A helical protein surface that mixes charged and oily side chains poses a double problem: a binder must cover the hydrocarbon without stranding the charges away from water. The target here is a DUF86 domain-containing protein from the Patescibacteria group, and the binder is a nanobody. All structures and binding outcomes below are computed, not measured.

Target sequence: MKKDVFVFFEHILDSIEKVEQYLAGKKKDEFVSSDILQDALVRRLEIIGEATRNIPESARIRYPNVPWQDISDMRNKLIHEYFIVDLDVVWNVIETDLPVLKRQILEILRAERTT

Starting nanobody: QVQLQESGGGLVQAGGSLTLSCAVSGLTDSIKAVGWFRQAPGKEREFVAAINWDGGSTYYTDSVKGRFTISRDNAKNTVFLQMNSLKPEDTAVYYCAAKPFSLYPRLYNPETYNYWGQGTQVTVSS

A model of the two together, with the target as the first chain:
Amino acid sequence: MKKDVFVFFEHILDSIEKVEQYLAGKKKDEFVSSDILQDALVRRLEIIGEATRNIPESARIRYPNVPWQDISDMRNKLIHEYFIVDLDVVWNVIETDLPVLKRQILEILRAERTT
Amino acid sequence: QVQLQESGGGLVQAGGSLTLSCAVSGLTDSIKAVGWFRQAPGKEREFVAAINWDGGSTYYTDSVKGRFTISRDNAKNTVFLQMNSLKPEDTAVYYCAAKPFSLYPRLYNPETYNYWGQGTQVTVSS
Repeated sequence: MKKDVFVFFEHILDSIEKVEQYLAGKKKDEFVSSDILQDALVRRLEIIGEATRNIPESARIRYPNVPWQDISDMRNKLIHEYFIVDLDVVWNVIETDLPVLKRQILEILRAERTT
Repeated sequence: QVQLQESGGGLVQAGGSLTLSCAVSGLTDSIKAVGWFRQAPGKEREFVAAINWDGGSTYYTDSVKGRFTISRDNAKNTVFLQMNSLKPEDTAVYYCAAKPFSLYPRLYNPETYNYWGQGTQVTVSS
């Protein structure tokens, strides 16, 4: 895998880790009541989507279990008219989907390090 | 927020046909899929069919494959369930449901659907 493609996987991982840091010790009701936390978390999900759009098709084909298109589209699914955000969807992605994605990205980084 | 309203239920003889409609409104851009579920008296709610909001891929439970067709009219945000060759065992309250965006969806599991219609009765007489 080209070195520049490796960087986009690391950007995804870094943003997932920042989401974990921002939410450490916080419950859903704290997220729902904090505009600042909402803005920070949505921004990290946007960065994950943007980094994913830079990953070439050749890399995507090698890891078909990753939902590449849905990750790339995530910004468009979470933000409507720049200001409307479905907080339940954001929370569900963070709580349920990001741990699975993190595991997949770590496996990719490990596999690519040995080659 | 998403709201769903079913219509088209009724009484039909075995072998007949019926079309259910599900009008979907609200923040529809965040929807992953719309599904149909049914519940007969004394039974658990069961998956019937689903359609992905983007791309239009369709899914069916085995007992309705070849008889039921799910489709979407994108212009009106309406999802249809065309039910052909109806049997008395198809008698149930039919619900449409919307599943919010997720990266790893579980389309057959009703617990992953956040928005539900009120249901429409379908009765198939022998």

Residues are numbered sequentially along each chain, not by an antibody scheme. Every mutation is in the binder.

## Mutant 1: changes in all three loops

The mutations are Leu27→Asn, Ser30→Ile, Asp54→Gly and Tyr104→Trp. Leu27 has no steady contact, Ser30 grazes target His80 and Asp86, and Asp54 forms a salt bridge with target Lys77. Tyr104 lies against target Pro67, Asp97, Val100, Leu101 and Gln104, hydrogen bonding to the last.

This mutant is predicted to rank alongside the starting design, which is kept. Trp104 covers the same patch and trades the Gln104 bond for one to the backbone of target Asn65. Ile30 meets target Val85, but the Lys77 bridge is gone, so gains and losses may cancel.

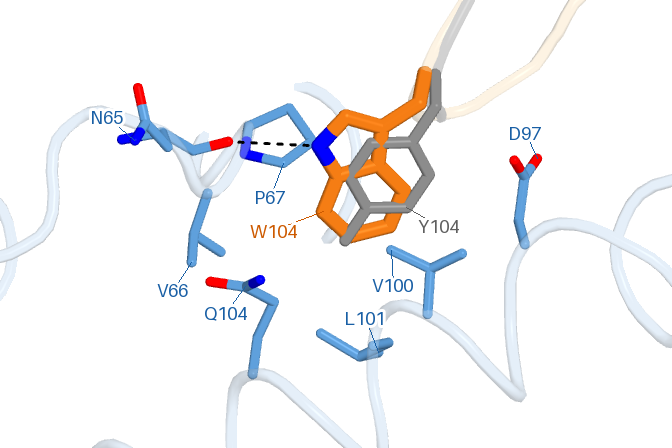
Tyr104→Trp near target Asn65, Pro67 and Gln104, with the old side chain gray, the new one orange and target residues blue. Each close-up shows one of several predicted models, with close polar atoms joined by dashes; the text follows the consensus of the predictions, so the two can differ.

## Mutant 2: arginine at 104

Tyr104→Arg replaces the CDR3 ring on the target's Pro67–Val100–Leu101 patch with a flexible cation. The predicted effect is detrimental, and tyrosine stays. Arginine only brushes target Asp97, suggesting that a charged chain cannot replace a broad ring on this largely nonpolar surface.

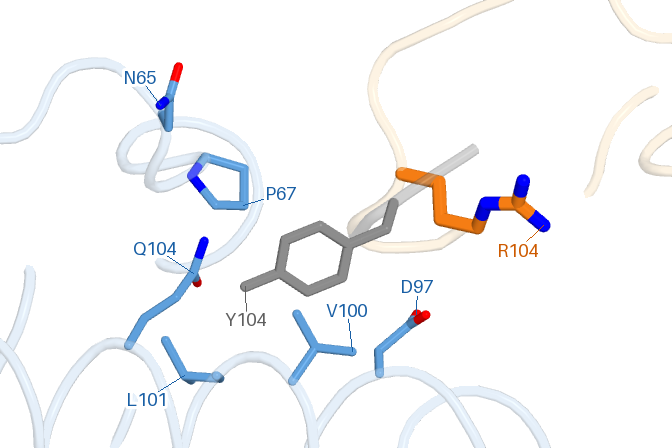
Tyr104→Arg beside target Pro67, Asp97, Val100 and Leu101.

## Mutant 3: charge reversal at 106

Arg106→Asp alters a CDR3 residue that just reaches target Thr96. The model suggests higher affinity, making this the best design so far. Asp106 has no steady target contact, so contacts do not explain the gain.

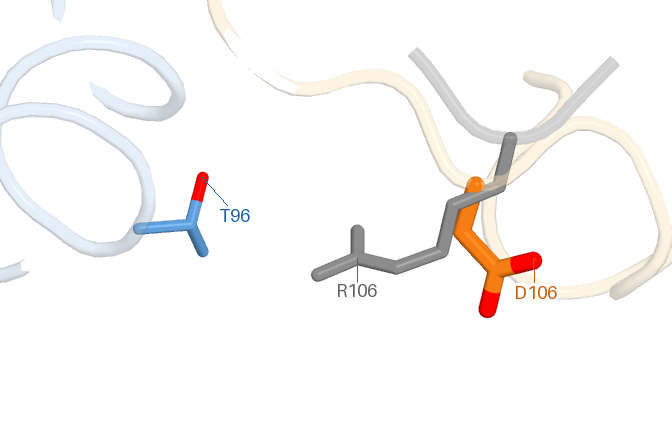
Arg106→Asp near target Thr96.

## Mutant 4: leucine at 101

Phe101→Leu changes a CDR3 ring that rests on target Asp70, Lys77, Val89 and Val93. The mutant is predicted to bind less well than the best design so far and is dropped. Leucine reaches only target Lys77 and Leu78, and binder Tyr104 loses a backbone hydrogen bond to target Asp97. The smaller side chain probably cannot span the site.

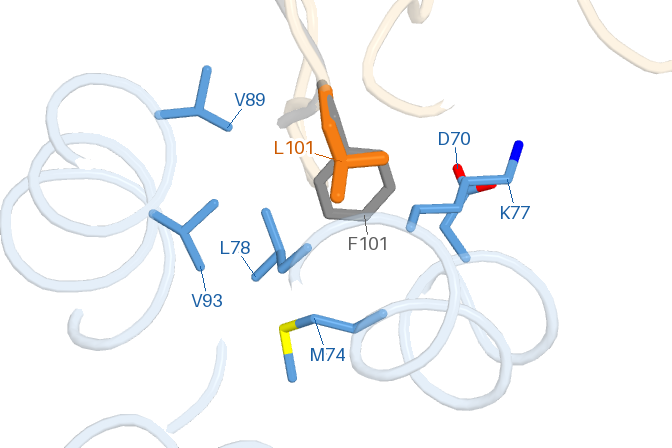
Phe101→Leu among target Asp70, Lys77, Leu78, Val89 and Val93.

## Mutant 5: asparagine at 102

Ser102→Asn enlarges a residue in light contact with target Asp70, Asn92 and Asp97. The computed effect is inconsequential, and serine is kept. Asparagine likewise only skims target Asn92, Val93 and Asp97, so neither seems to contribute much.

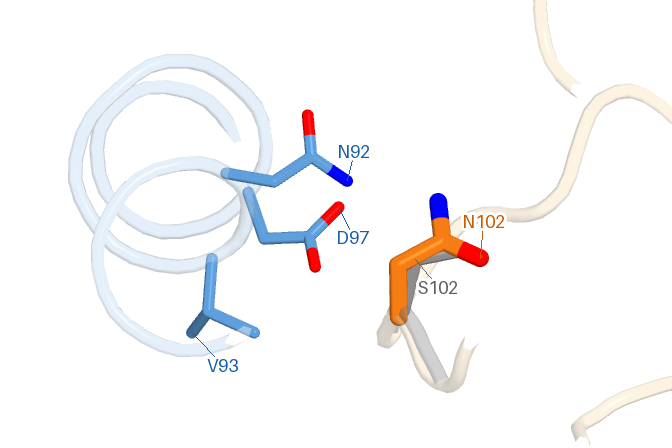
Ser102→Asn near target Asn92, Val93 and Asp97.

## Mutant 6: histidine at 101

Phe101→His puts a smaller, polar ring where phenylalanine meets target Asp70, Lys77, Val89 and Val93. Modelled affinity falls sharply, and phenylalanine stays. The binder can no longer be placed reliably, which suggests that the site needs hydrophobic bulk as well as aromaticity.

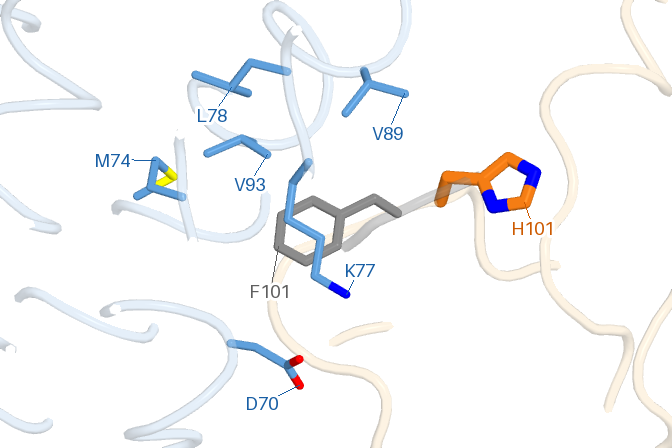
Phe101→His with target Asp70, Met74, Lys77, Val89 and Val93.

## Mutant 7: aspartate at 103

Leu103→Asp changes a CDR3 residue that nestles among target Asp70, Ile71, Met74 and Asp97, its backbone hydrogen bonded to Asp97. The mutant is expected to rank far below the best design so far and is discarded. No dependable binding geometry emerges. A carboxylate here would presumably lose its water while facing two target acids.

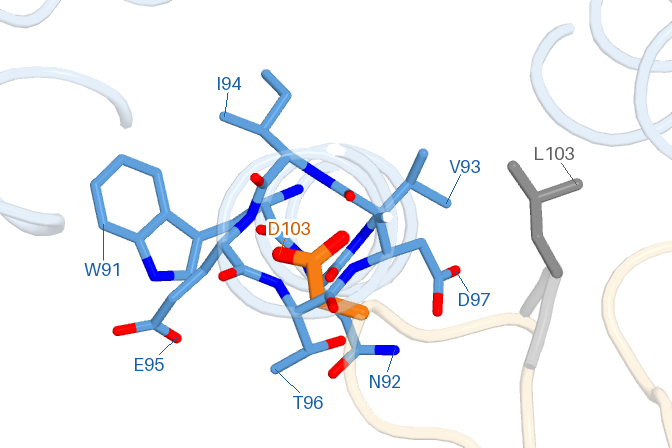
Leu103→Asp, laid onto the earlier design's pose, with target Asn92, Val93, Thr96 and Asp97.

## Mutant 8: phenylalanine at 103

Leu103→Phe offers a larger hydrophobe to the same pocket between target Asp70, Ile71, Met74 and Asp97. The prediction is strongly unfavorable, so leucine remains. Phenylalanine keeps those contacts and adds target Pro67 and Val93, so lost contacts are not the explanation. The rigid ring may fit only with strain.

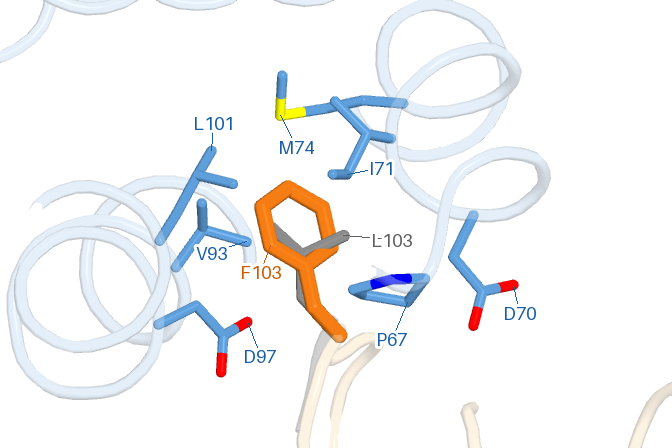
Leu103→Phe among target Pro67, Asp70, Ile71, Met74, Val93 and Asp97.

## Mutant 9: positions 32, 55, 101 and 114

This mutant combines Lys32→Arg, Gly55→Asp, Phe101→Trp and Asn114→His. Lys32 in CDR1 pairs with target Asp70, Phe101 covers target Asp70, Lys77, Val89 and Val93, and Gly55 and Asn114 make no steady contact.

The model suggests tighter binding, and all four are carried forward. Arg32 keeps the salt bridge, while Asp55 has no steady partner. Trp101 adds target Met74 and a backbone hydrogen bond to target Asn92. Binder His114 and Tyr115 hydrogen bond to target Asp88, and binder Ser30 to target Asp86, although binder Asp54 now lies near the like charge of target Asp70. Fuller packing and new bonds plausibly help, but no single mutation can be credited.

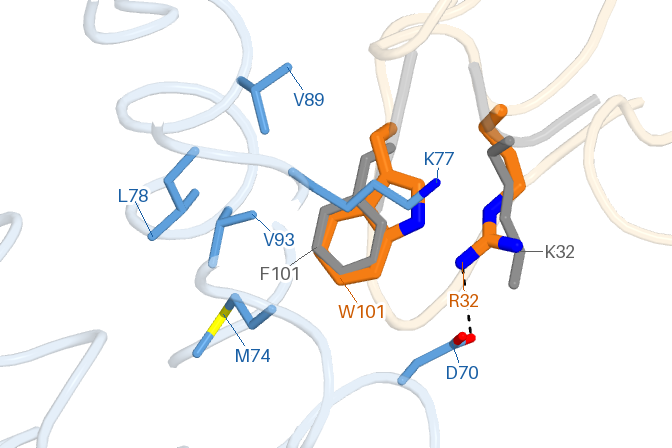
Phe101→Trp and Lys32→Arg with target Asp70, Met74, Lys77, Val89 and Val93.

## Mutant 10: four changes in CDR3

Trp101→Leu, Ser102→Thr, Leu103→Glu and Tyr115→Trp are made together. Trp101 and Leu103 flank target Met74, Ser102 grazes target Asn92 and Asp97, and Tyr115 bonds to target Asp88.

The mutant is predicted to bind far more weakly than the best design so far and is set aside. Its position on the target is uncertain. Leucine at 101 and an acid at 103 echo earlier losses, though their shares cannot be separated.

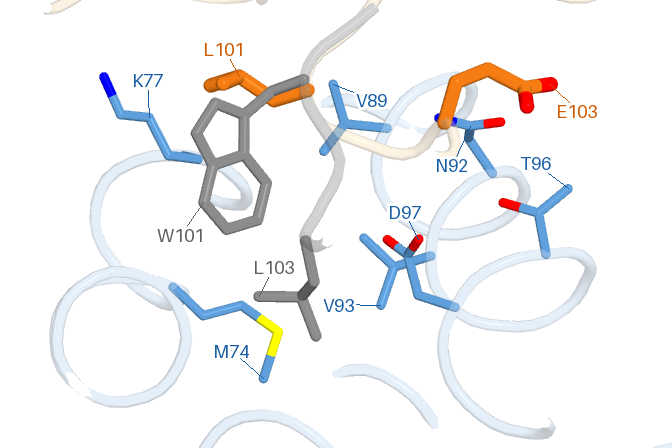
Leu103→Glu and Trp101→Leu, laid onto the earlier design's pose, with target Met74, Lys77, Val93 and Asp97.

## Mutant 11: isoleucine at 100

Pro100→Ile replaces a CDR3 proline resting against target Asn92. The predicted effect is beneficial, and this becomes the best design so far. Isoleucine keeps that contact and extends to target Asp88. The added packing, or a freer backbone, may outweigh the loss of hydrogen bonds from binder Ser30 and His114.

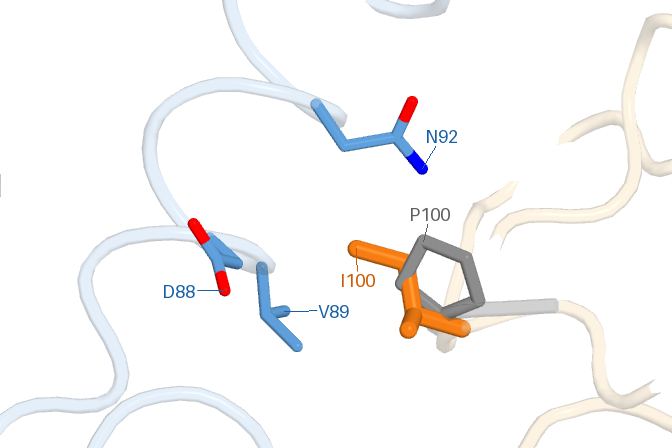
Pro100→Ile beside target Asp88, Val89 and Asn92.

## Mutant 12: leucine at 104

Tyr104→Leu removes the ring spanning target Pro67, Asp97, Val100, Leu101 and Gln104. The model suggests lower affinity, and tyrosine is retained. Leucine keeps Pro67, Val100 and the backbone bond to Asp97 but loses Leu101 and Gln104. Hydrophobicity without reach appears insufficient.

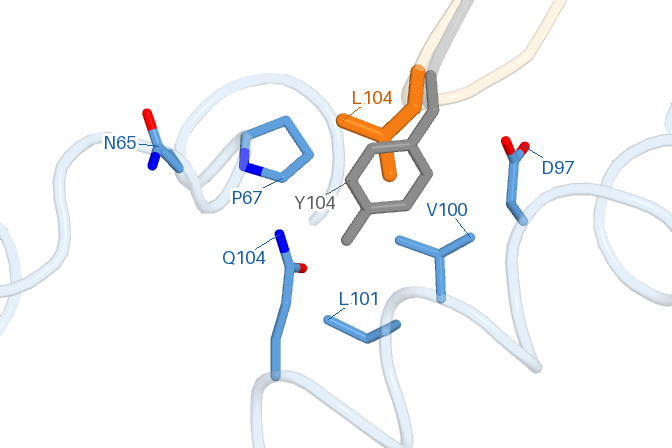
Tyr104→Leu with target Pro67, Val100, Leu101 and Gln104.

## Mutant 13: three glutamates and a tryptophan

The mutations are Ser30→Glu, Asp54→Glu, Ser102→Glu and Tyr104→Trp. Ser30 lightly meets target His80, Asp86 and Val89, and Ser102 target Asn92 and Asp97. Asp54 bridges to target Lys77, while Tyr104 bonds to target Asp97 and Gln104.

The mutant is expected to rank far below the best design so far, which stands. Glu30 approaches target Asp86, Glu102 brushes target Asp70, and Glu54 loses the bridge. Trp104 covers its patch without either hydrogen bond. Repulsion is a reasonable suspect, since Trp104 was tolerated in mutant 1, but it is not isolated.

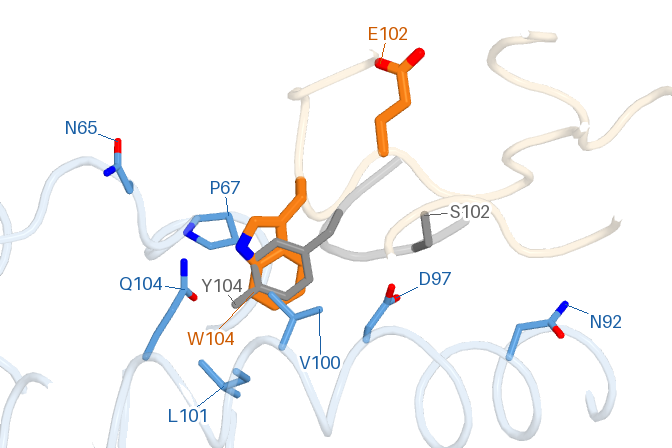
Tyr104→Trp and Ser102→Glu with target Pro67, Asn92, Asp97 and Gln104.

## Mutant 14: aspartate at 109

Asn109→Asp adds a charge at a CDR3 position with no steady target contact. Predicted binding is essentially unchanged, and asparagine stays. Aspartate also finds no partner, probably remaining in water.

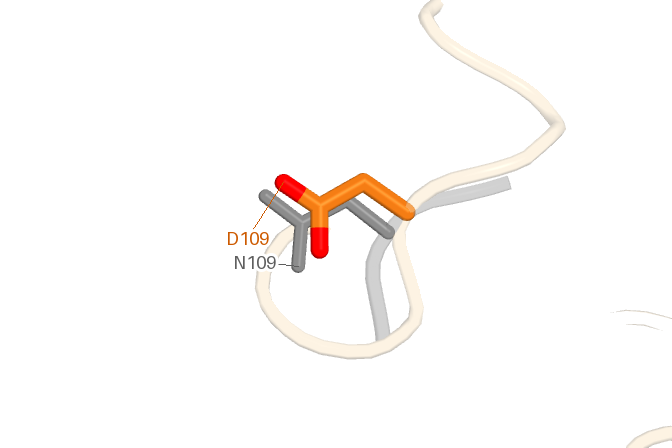
Asn109→Asp, with no target residue close enough to be drawn.

## Mutant 15: positions 27, 32, 101 and 115

This mutant carries Leu27→Ile, Arg32→Gln, Trp101→Ala and Tyr115→Val. Leu27 has no steady partner, Arg32 pairs with target Asp70, and Tyr115 bonds to target Asp88. Trp101 covers target Asp70, Met74, Lys77, Val89 and Val93.

The model suggests much weaker binding, and none is kept. Ala101 merely grazes target Val89, the other new residues make no steady contact, and binder Asp54 loses target Lys77. The combined loss of packing and polar anchors probably accounts for the drop.

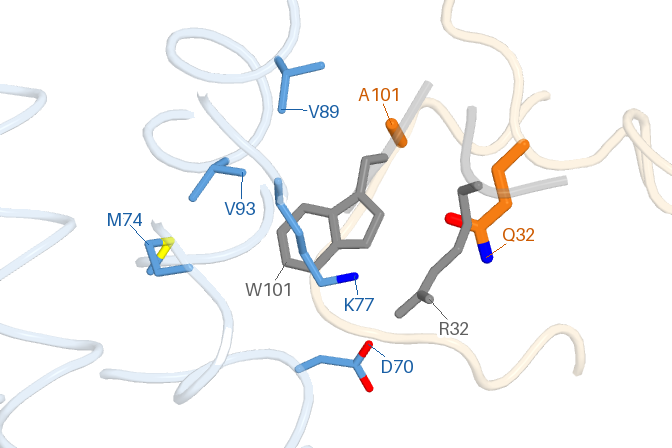
Trp101→Ala and Arg32→Gln with target Asp70, Met74, Lys77, Val89 and Val93.

## The resulting design

The best design overall is mutant 11, carrying Lys32→Arg, Gly55→Asp, Pro100→Ile, Phe101→Trp, Arg106→Asp and Asn114→His. It is predicted to bind far better than the starting nanobody, with a confidently modelled interface.

Final sequence: QVQLQESGGGLVQAGGSLTLSCAVSGLTDSIRAVGWFRQAPGKEREFVAAINWDDGSTYYTDSVKGRFTISRDNAKNTVFLQMNSLKPEDTAVYYCAAKIWSLYPDLYNPETYHYWGQGTQVTVSS

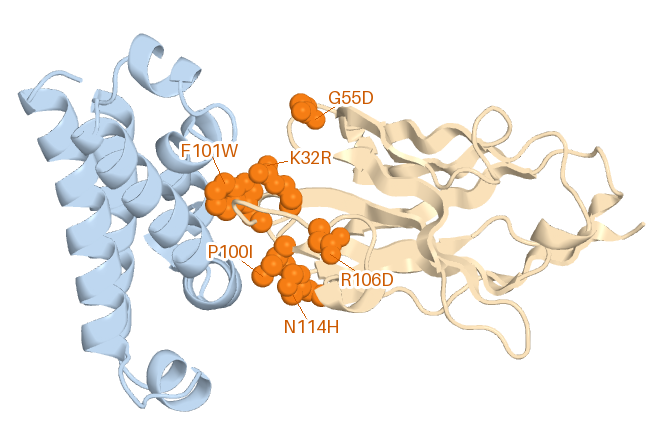
The final complex, with the target pale blue, the binder pale orange and side chains that differ from the start as orange spheres.

The predictions favor an interface carried by binder positions 101, 103 and 104. Position 101 wants a large hydrophobic aromatic, tryptophan in the best design, across target Met74, Lys77, Val89 and Val93. Position 103 wants leucine by target Ile71, with its backbone bonded to target Asp97. Position 104 wants a broad ring such as tyrosine, reaching from target Pro67 to Gln104.

Around this core, the predictions favor isoleucine at 100 and, for unclear reasons, aspartate at 106. The best design also pairs Arg32 with target Asp70, Asp54 with target Lys77, and Tyr115 with target Asp88, though these were never tested singly. The changes to avoid are smaller or polar residues at 101, an acid or phenylalanine at 103, arginine or leucine at 104 and, more tentatively, new carboxylates facing the target's aspartates.